Changing a nanobody against the toxin RelE

The target, bacterial addiction module toxin RelE: MRIRVTKRADAHIEQAAIWWEQNRPLSPGALDEELAEAFTLLISQPAIGAPALNAETRGVRRVHLARVHYYLYYRVRGEQIEVLALWHTSRGTSPPV

The starting nanobody: EVQLQASGGGLVQAGGSLRLSCAASGSNSAVVAMAWYRQSPGKERELVAKSRGGRLTYADSVKGRFTISNDAAKNTVDLQMNSLKPEDTAVYYCNALFLLRSGGVYSTKEVWGQGTQVTVSS

Structure prediction before any mutation:
């Protein structure tokens, strides 16, 4: 299994990294660490995430990056895992997936 | 390209100490886990100590005597070996699990370092 990050999800990750650096300077690298662990886990166990509760996002799952308060949204497509969004848990809306 | 560089083995008398060091390097990569294994003649390679996500794991035979520590800034993991016994004599191998990125695609790779001989004389 391999992970491919969509352009939209890559932008989410970049913005989260900027926010983290500016707003949580006492925990440097925490987001990067959580993402690396999550990606590694998904490569070995693609079905471990919970189904996203949206009828239009069939096949979409998410994992909780609890230390940094994000959900990582993904979908399995054949031999690849598509990372679709990184979304802060405090947001009142779901990501456009 | 990802690589592991191990150092620090040698000859020591029983009751002595040694410190092994393993450095991981490679562009476009992150180290997810690092570990030390050992292999004595006629035996299979066995896990000695592992560090992953701040979680430390030790073989029962070395608990209380060996300490694994890591420096995330340098991507190194050290094995402090105290109260060494002749049965600790082995070739010691460092091992790492890397998350690799290439062209927007992520995958994992397990890499082994070169072995380093530790010999504990009675």
């Amino acid at each position: 299994m391999r992970i491919r990050v969509t352009k939209r999800a890559d932008a989410h990750i970049e913005q989260a990294a900027i926010w983290w650096e500016q707003n949580r300077p006492l925990s440097p690298g925490a987001l990067d660490e959580e993402l690396a662990e999550a990606f590694t886990l998904l490569i070995s166990q693609p079905a471990i995430g919970a189904p996203a509760l949206n009828a239009e996002t069939r096949g979409v799952r998410r994992v909780h990056l609890a230390r940094v308060h994000y959900y990582l949204y993904y979908r399995v497509r054949g031999e690849q895992i598509e990372v679709l969004a990184l979304w802060h848990t405090s947001r009142g809306t779901s990501p456009p997936v | 390209e990802v690589q592991l560089q191990a150092s620090g083995g040698g000859l020591v008398q029983a009751g002595g100490s040694l410190r092994l060091s393993c450095a991981a390097s490679g562009s476009n990569s992150a180290v997810v886990a690092m570990a030390w294994y050992r292999q004595s003649p006629g035996k299979e390679r066995e896990l000695v100590a592992k560090s992953r996500g701040g979680r430390l794991t030790y073989a029962d035979s070395v608990k209380g005597r060996f300490t694994i520590s890591n420096d995330a800034a340098k991507n190194t993991v050290d094995l402090q070996m105290n109260s060494l016994k002749p049965e600790d004599t082995a070739v010691y191998y460092c091992n790492a699990l890397f998350l690799l990125r290439s062209g927007g695609v992520y995958s994992t790779k397990e890499v082994w370092g070169q072995g380093t001989q530790v010999t504990v004389s009675s």

The site combines a helical surface of RelE, including Ala36, Glu37, Phe39, Thr40 and Ile43, with a strand running from Arg2 to Val5. The nanobody's CDR3 loop reaches both, while CDR1 and CDR2 meet the helix. Residues are numbered sequentially along each chain, not by an antibody scheme. All structures and binding outcomes here are computed estimates, and none has been measured. Each mutant is made from, and compared with, the working design, meaning the best so far.

1. Problem: In the nanobody, Arg52 of CDR2 forms a salt bridge with RelE's Glu37, and Leu99 of CDR3 rests on RelE's Ala36 and Phe39. What happens on changing arginine 52 to serine and leucine 99 to phenylalanine? Solution: Predicted affinity is much lower, and no reliable binding pose emerges. Serine has no charge to offer and phenylalanine may crowd the helix, but either could be responsible.

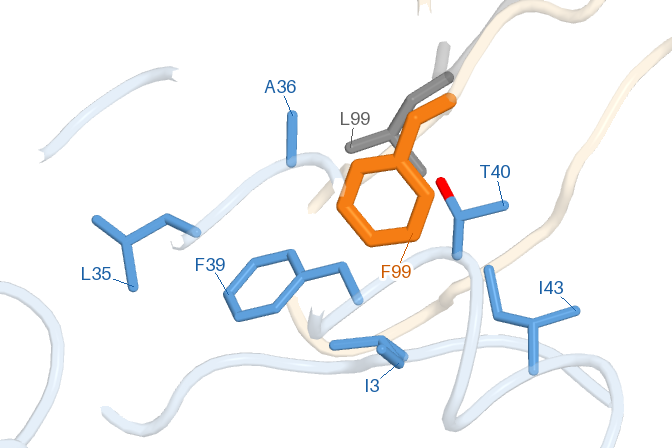
Leucine 99 to phenylalanine, overlaid on the earlier pose near RelE's Ala36 and Phe39, with the old side chain gray, the new one orange and target residues blue. In every panel, a dashed line is a polar contact in that particular model; the description keeps to bonds found in a majority of the models.

2. Problem: In CDR3, Gly103 grazes the target's Arg4. Tyr106 makes a backbone-to-backbone hydrogen bond with the target's Ile3 and lies against Ile3, Val5 and Phe39. How do glycine 103 to alanine and tyrosine 106 to asparagine fare together? Solution: The pair is strongly disfavored by the calculation, leaving the pose uncertain. Small, polar asparagine probably cannot cover that hydrophobic patch, though the alanine may also matter.

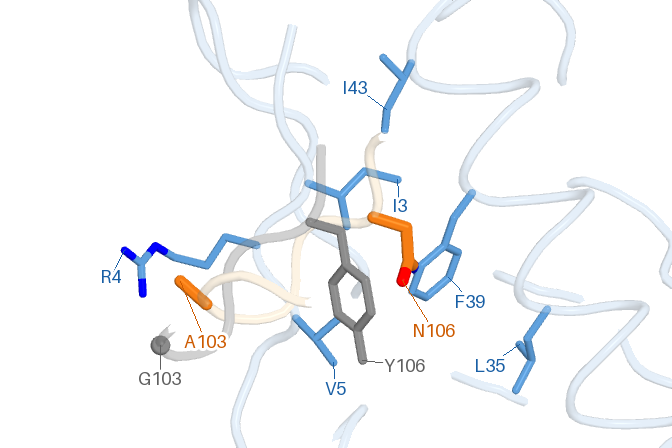
Tyrosine 106 to asparagine and glycine 103 to alanine, overlaid on the earlier pose by RelE's Ile3, Arg4, Val5 and Phe39.

3. Problem: Val32 of CDR1 sits against the target's Thr40. What does valine 32 to histidine do? Solution: It is predicted to weaken binding greatly, and no dependable complex is found. A rigid ring may fit poorly this close to the helix.

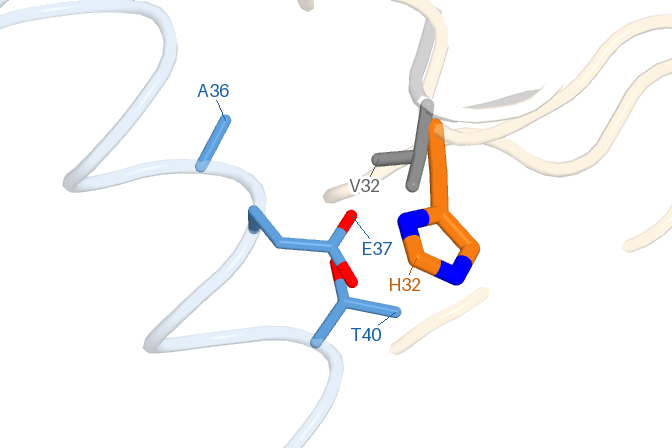
Valine 32 to histidine, overlaid on the earlier pose beside RelE's Ala36, Glu37 and Thr40.

4. Problem: The nanobody's Arg52 pairs with the target's Glu37. What follows from arginine 52 to threonine alone? Solution: The modelled interaction gets much weaker, with no trustworthy pose. Threonine is short and neutral, so the likely cost is the salt bridge, on which this design seems to depend.

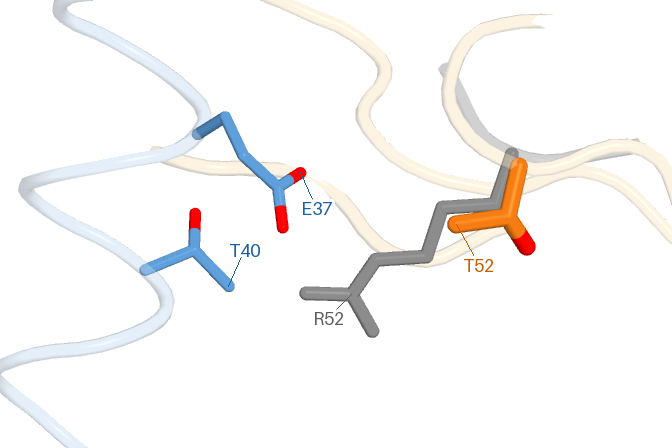
Arginine 52 to threonine, overlaid on the earlier pose near RelE's Glu37 and Thr40.

5. Problem: The binder's Val32 meets RelE's Thr40, and its Tyr106 covers RelE's Ile3, Val5 and Phe39. What of valine 32 to alanine with tyrosine 106 to leucine? Solution: This mutant is far inferior by the score and cannot be placed with confidence. Both side chains are hydrophobic but smaller than before, so lost packing at either position could explain it.

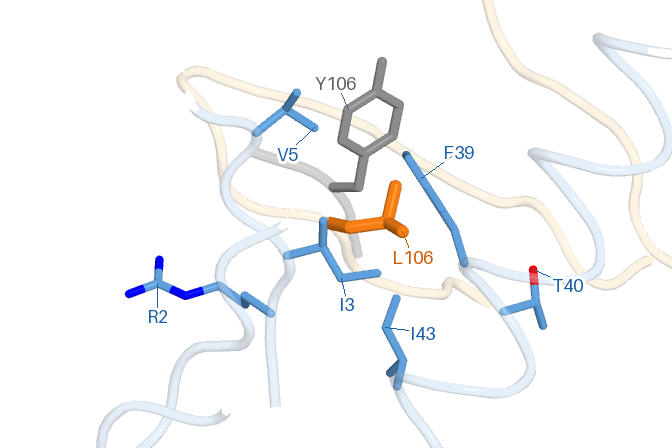
Tyrosine 106 to leucine, overlaid on the earlier pose among RelE's Ile3, Val5 and Phe39.

6. Problem: Thr108 of CDR3 nestles against the target's Thr40 and Ile43. How does threonine 108 to arginine compare? Solution: Predicted affinity is far lower, and the model settles on no reliable arrangement. A long, charged side chain probably suits this partly hydrophobic spot less than a compact one.

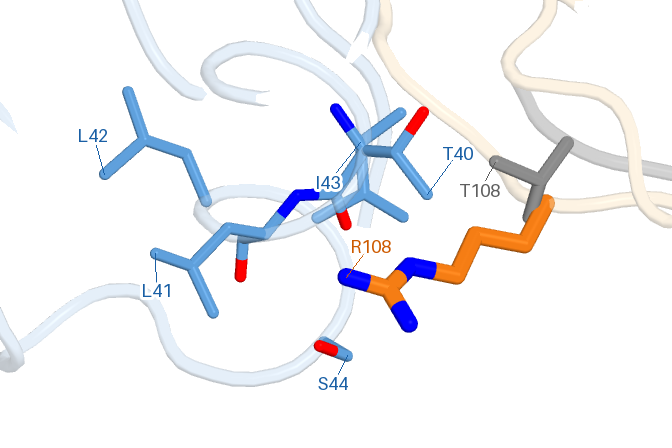
Threonine 108 to arginine, overlaid on the earlier pose by RelE's Thr40, Ile43 and Ser44.

7. Problem: The binder's Arg52 bridges to RelE's Glu37, and Val105 of CDR3 leans on RelE's Arg2. What comes of arginine 52 to lysine plus valine 105 to glutamine? Solution: The modelled interaction gets weaker. Lys52 touches Glu37 without a salt bridge, and Gln105 only brushes the target's Arg2, Ile3, Arg4 and Gln80. Lysine keeps the charge but may lack arginine's reach, although both positions lose something and cannot be judged separately. The starting nanobody remains the working design.

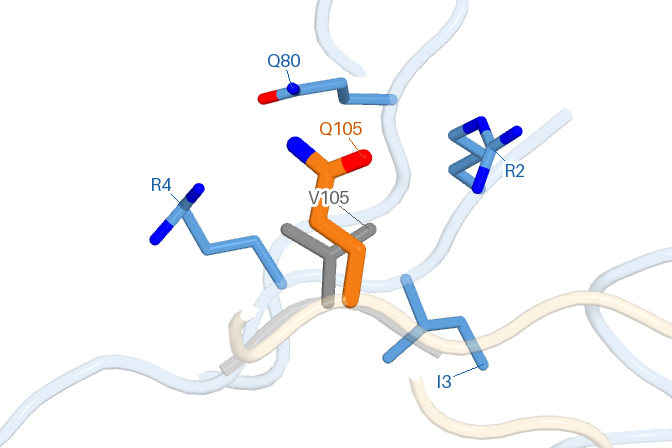
Valine 105 to glutamine, with RelE's Arg2, Ile3, Arg4 and Gln80.

8. Problem: Ala30 of CDR1 just reaches the target's Ala36, and Arg101 of CDR3 just reaches its Asp10. What is the effect of alanine 30 to arginine and arginine 101 to glutamine? Solution: Predicted affinity is higher, and both changes enter the working design. Arg30 lies against RelE's Asp32 and Ala36, while Gln101 has no stable contact. The binder's Gly104 also gains a backbone-to-backbone hydrogen bond with RelE's Val5. Broader helix contact and closer strand pairing may both help, but neither change is tested alone.

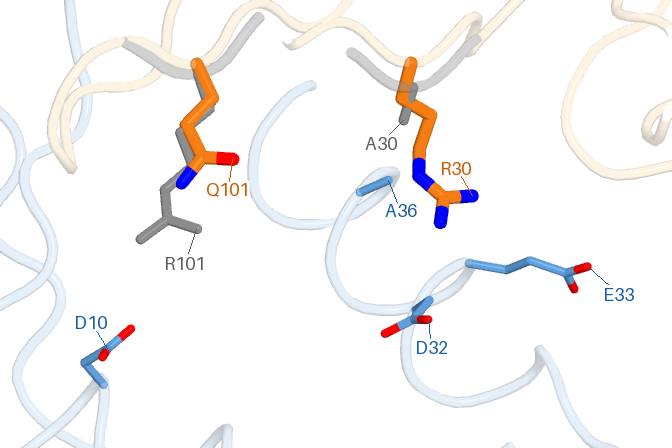
Alanine 30 to arginine and arginine 101 to glutamine, with RelE's Asp10, Asp32 and Ala36.

9. Problem: The binder's Leu99 and Tyr106 share RelE's Phe39, with the first also on Ala36 and the second on Ile3 and Val5. How does leucine 99 to isoleucine with tyrosine 106 to histidine turn out? Solution: The calculation disfavors it heavily and gives no convincing pose. Isoleucine branches nearer the backbone, and histidine is smaller and more polar than tyrosine. Either might disturb the packing around Phe39.

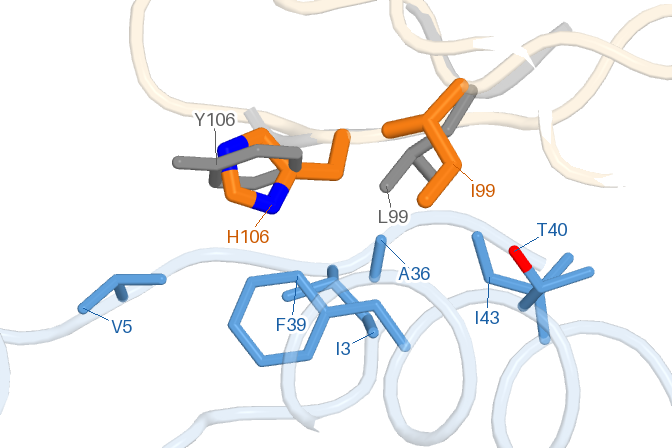
Tyrosine 106 to histidine and leucine 99 to isoleucine, overlaid on the earlier pose near RelE's Ile3, Val5, Ala36 and Phe39.

10. Problem: Gly104 of CDR3 hydrogen-bonds to the backbone of RelE's Val5. What does glycine 104 to leucine bring? Solution: It is predicted to strengthen binding and joins the working design. Leu104 keeps the backbone bond and adds packing against the target's Val5 and Asp10. The gain probably comes from covering surface that glycine, having no side chain, leaves bare.

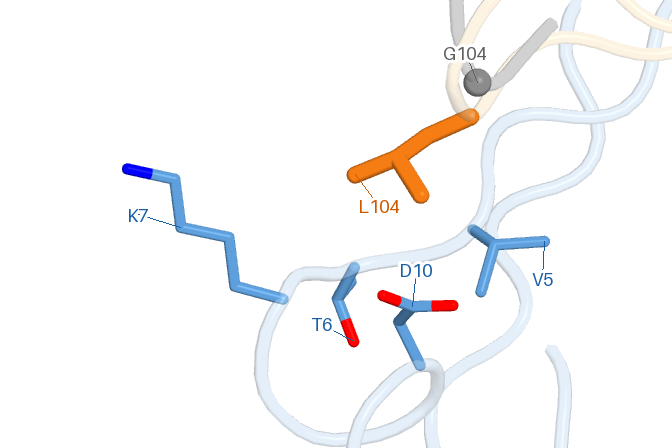
Glycine 104 to leucine, with RelE's Val5, Thr6, Lys7 and Asp10.

11. Problem: Glu110 of CDR3 makes no lasting contact with the target. Where does glutamate 110 to aspartate leave the design? Solution: Predicted affinity is about the same, and Glu110 stays. Aspartate also has no regular partner on RelE, so shortening the side chain while keeping its charge presumably alters little.

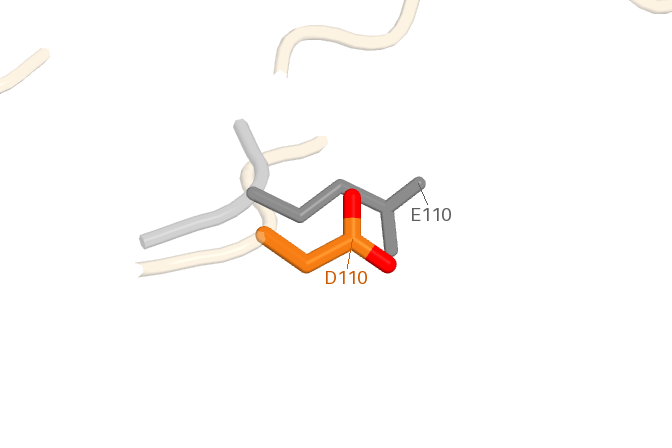
Glutamate 110 to aspartate, with no target residue near enough to draw.

12. Problem: The binder's Val105 rests on RelE's Arg2. What results from valine 105 to alanine? Solution: The modelled interaction is essentially unchanged, and the working design keeps valine. Ala105 merely skims the target's Ile3 and Arg4, which suggests that the contact with Arg2 contributes little.

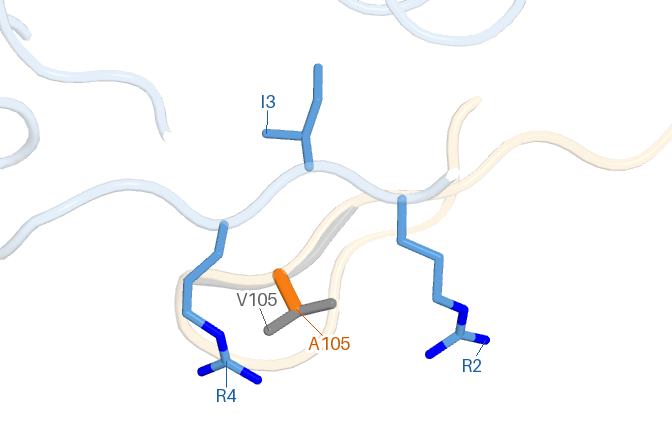
Valine 105 to alanine, with RelE's Arg2, Ile3 and Arg4.

13. Problem: Arg55 of CDR2 lightly touches the target's Glu37, and Leu99 lies on its Ala36 and Phe39. How do arginine 55 to tyrosine and leucine 99 to glutamine perform? Solution: The mutant is much inferior by the score, and its pose is unresolved. A polar amide on a hydrophobic patch is a plausible cause, as is losing a positive charge near Glu37.

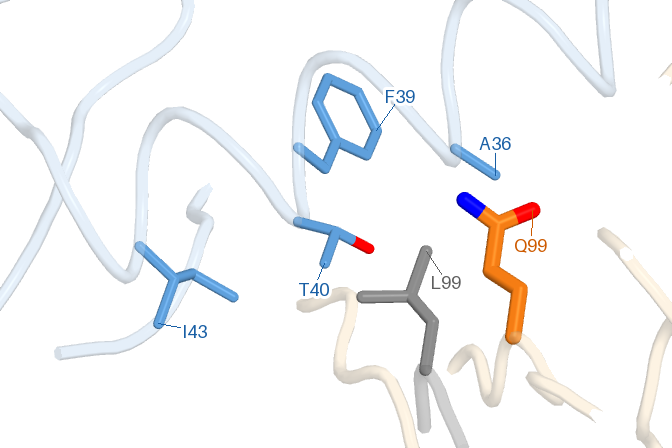
Leucine 99 to glutamine, with RelE's Ala36, Phe39, Thr40 and Ile43.

14. Problem: The binder's Val32 and Val105 contact RelE's Thr40 and Arg2, respectively. What happens with valine 32 to glutamine and valine 105 to isoleucine? Solution: The calculation favors the pair, and both are carried forward. Gln32 lies against the target's Ala36 and Thr40, hydrogen-bonding to Thr40 and to the backbone of Ala36. Ile105 packs against RelE's Arg4. A flexible amide may reach polar partners that valine cannot bond to, though isoleucine may share the credit.

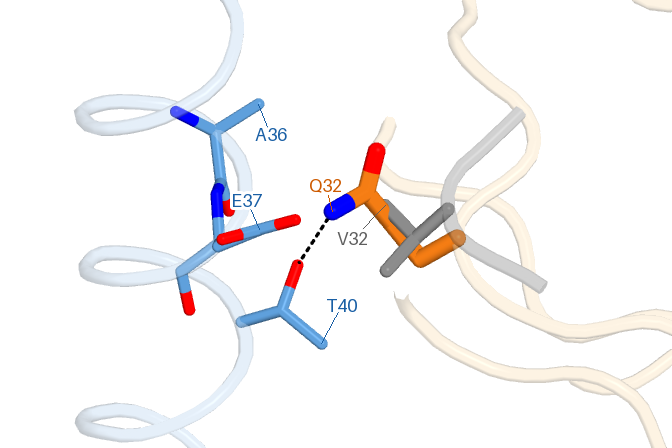
Valine 32 to glutamine, with RelE's Ala36, Glu37 and Thr40.

15. Problem: The binder's Arg30 now rests on RelE's Ala36, while Tyr106 still spans RelE's Ile3, Val5 and Phe39. What about arginine 30 to threonine with tyrosine 106 to arginine? Solution: Predicted affinity is far lower, with no credible placement of the nanobody. Charge probably suits the tyrosine's hydrophobic surroundings badly, and the shorter residue at 30 may lose helix contact too.

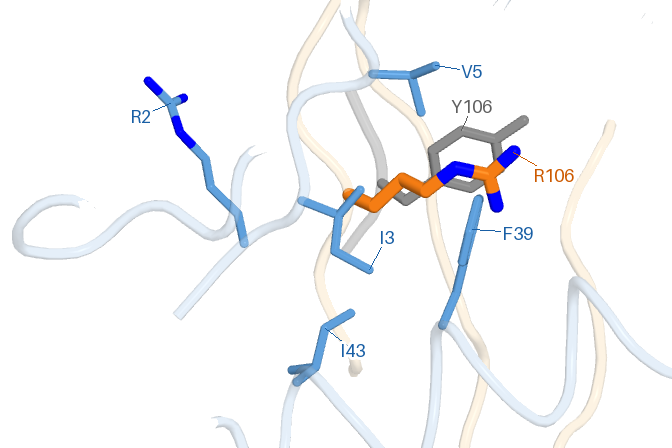
Tyrosine 106 to arginine, overlaid on the earlier pose by RelE's Ile3, Val5 and Phe39.

16. Problem: The binder's Leu99 still sits on the target's Ala36 and Phe39. What does leucine 99 to phenylalanine do by itself? Solution: The modelled interaction gets much weaker. Phe99 touches the same two residues, but the binder's Arg30 loses RelE's Ala36 and its Thr108 loses RelE's Ile43. The larger ring seems to hold neighboring parts of the nanobody off the helix.

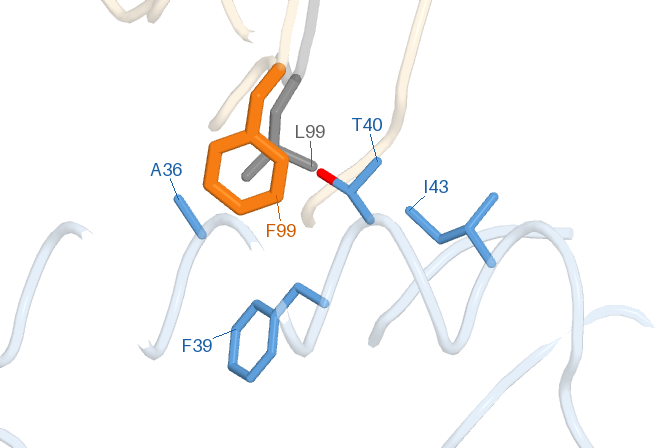
Leucine 99 to phenylalanine, with RelE's Ala36, Phe39, Thr40 and Ile43.

17. Problem: The binder's Leu104 bonds to the backbone of RelE's Val5 and packs against Val5 and Asp10, while Ile105 meets RelE's Arg4. How do leucine 104 to threonine and isoleucine 105 to leucine fare? Solution: They are predicted to weaken binding sharply. The nanobody adopts another pose, with Thr104 on the target's Ile43 and Leu105 grazing its Thr40. Either change might loosen the loop's hold on the strand.

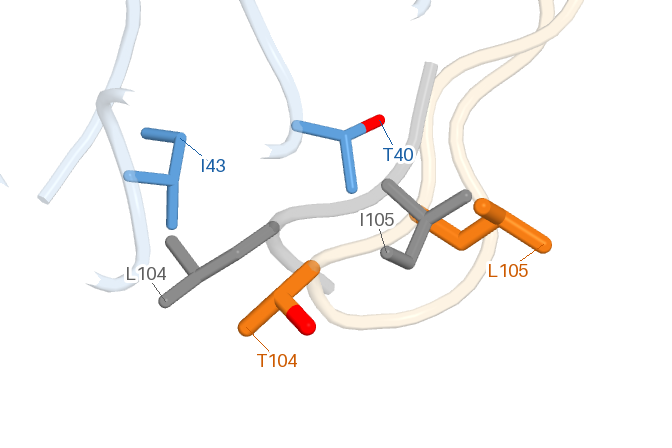
Leucine 104 to threonine and isoleucine 105 to leucine, with the old binder overlaid on the new pose near RelE's Thr40 and Ile43.

18. Problem: With the binder's Leu104 against RelE's Val5 and Asp10, what follows from leucine 104 to aspartate alone? Solution: This mutant is far inferior by the score. The pose shifts, and Asp104 lands on the target's Ile43. In the original pose, a carboxylate would replace hydrophobic packing and face the like charge of Asp10, which may explain the move.

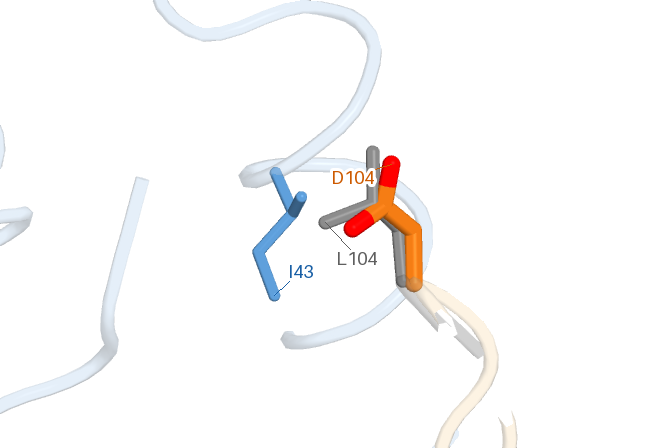
Leucine 104 to aspartate, with the old binder overlaid on the new pose by RelE's Ile43.

19. Problem: Starting again from the binder's Leu104 on RelE's Val5 and Asp10, what does leucine 104 to glutamate give? Solution: Predicted affinity is much lower. Glu104 also ends up on the target's Ile43 in a different pose, so extra length does not help. Since glycine is tolerated here, the trouble with threonine, aspartate and glutamate may be their polarity as well as the loss of leucine.

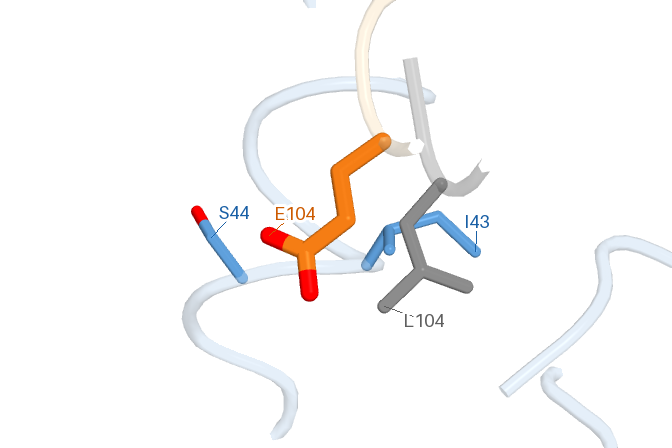
Leucine 104 to glutamate, with the old binder overlaid on the new pose near RelE's Ile43 and Ser44.

The best design overall is mutant 14: EVQLQASGGGLVQAGGSLRLSCAASGSNSRVQAMAWYRQSPGKERELVAKSRGGRLTYADSVKGRFTISNDAAKNTVDLQMNSLKPEDTAVYYCNALFLLQSGLIYSTKEVWGQGTQVTVSS

It carries alanine 30 to arginine, valine 32 to glutamine, arginine 101 to glutamine, glycine 104 to leucine and valine 105 to isoleucine. Its predicted affinity is far higher than the starting nanobody's, and its interface is modelled with confidence.

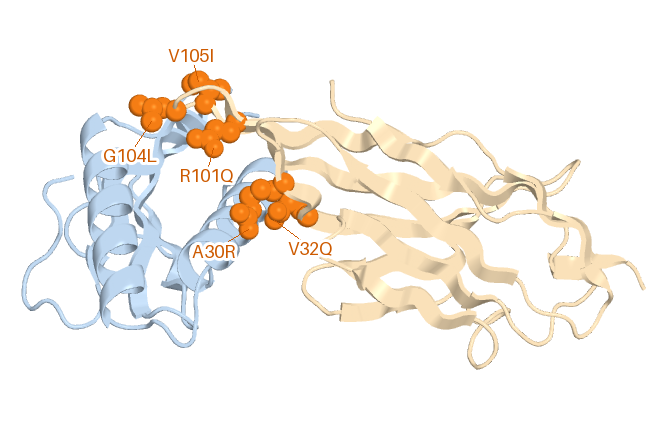
The whole final complex, with RelE pale blue, the nanobody pale orange and the side chains that differ from the start as orange spheres.

What does RelE want from a binder? Along its strand, the predictions favor backbone pairing with Ile3 and Val5, supplied by the nanobody's Tyr106 and a hydrophobic Leu104. They favor keeping tyrosine over the target's Ile3, Val5 and Phe39, although every replacement comes with a second change. Position 105 appears more forgiving.

Along the helix, they favor leucine at binder position 99 on Ala36 and Phe39, and compact threonine at 108 on Thr40 and Ile43. Long arginine at 30 and hydrogen-bonding glutamine at 32 complete this face, each arriving in a favored pair. Arg52 matters in the starting design, though its salt bridge is not among the final contacts. The predictions argue against histidine at 32, threonine at 52, phenylalanine at 99, acidic side chains at 104 and arginine at 108.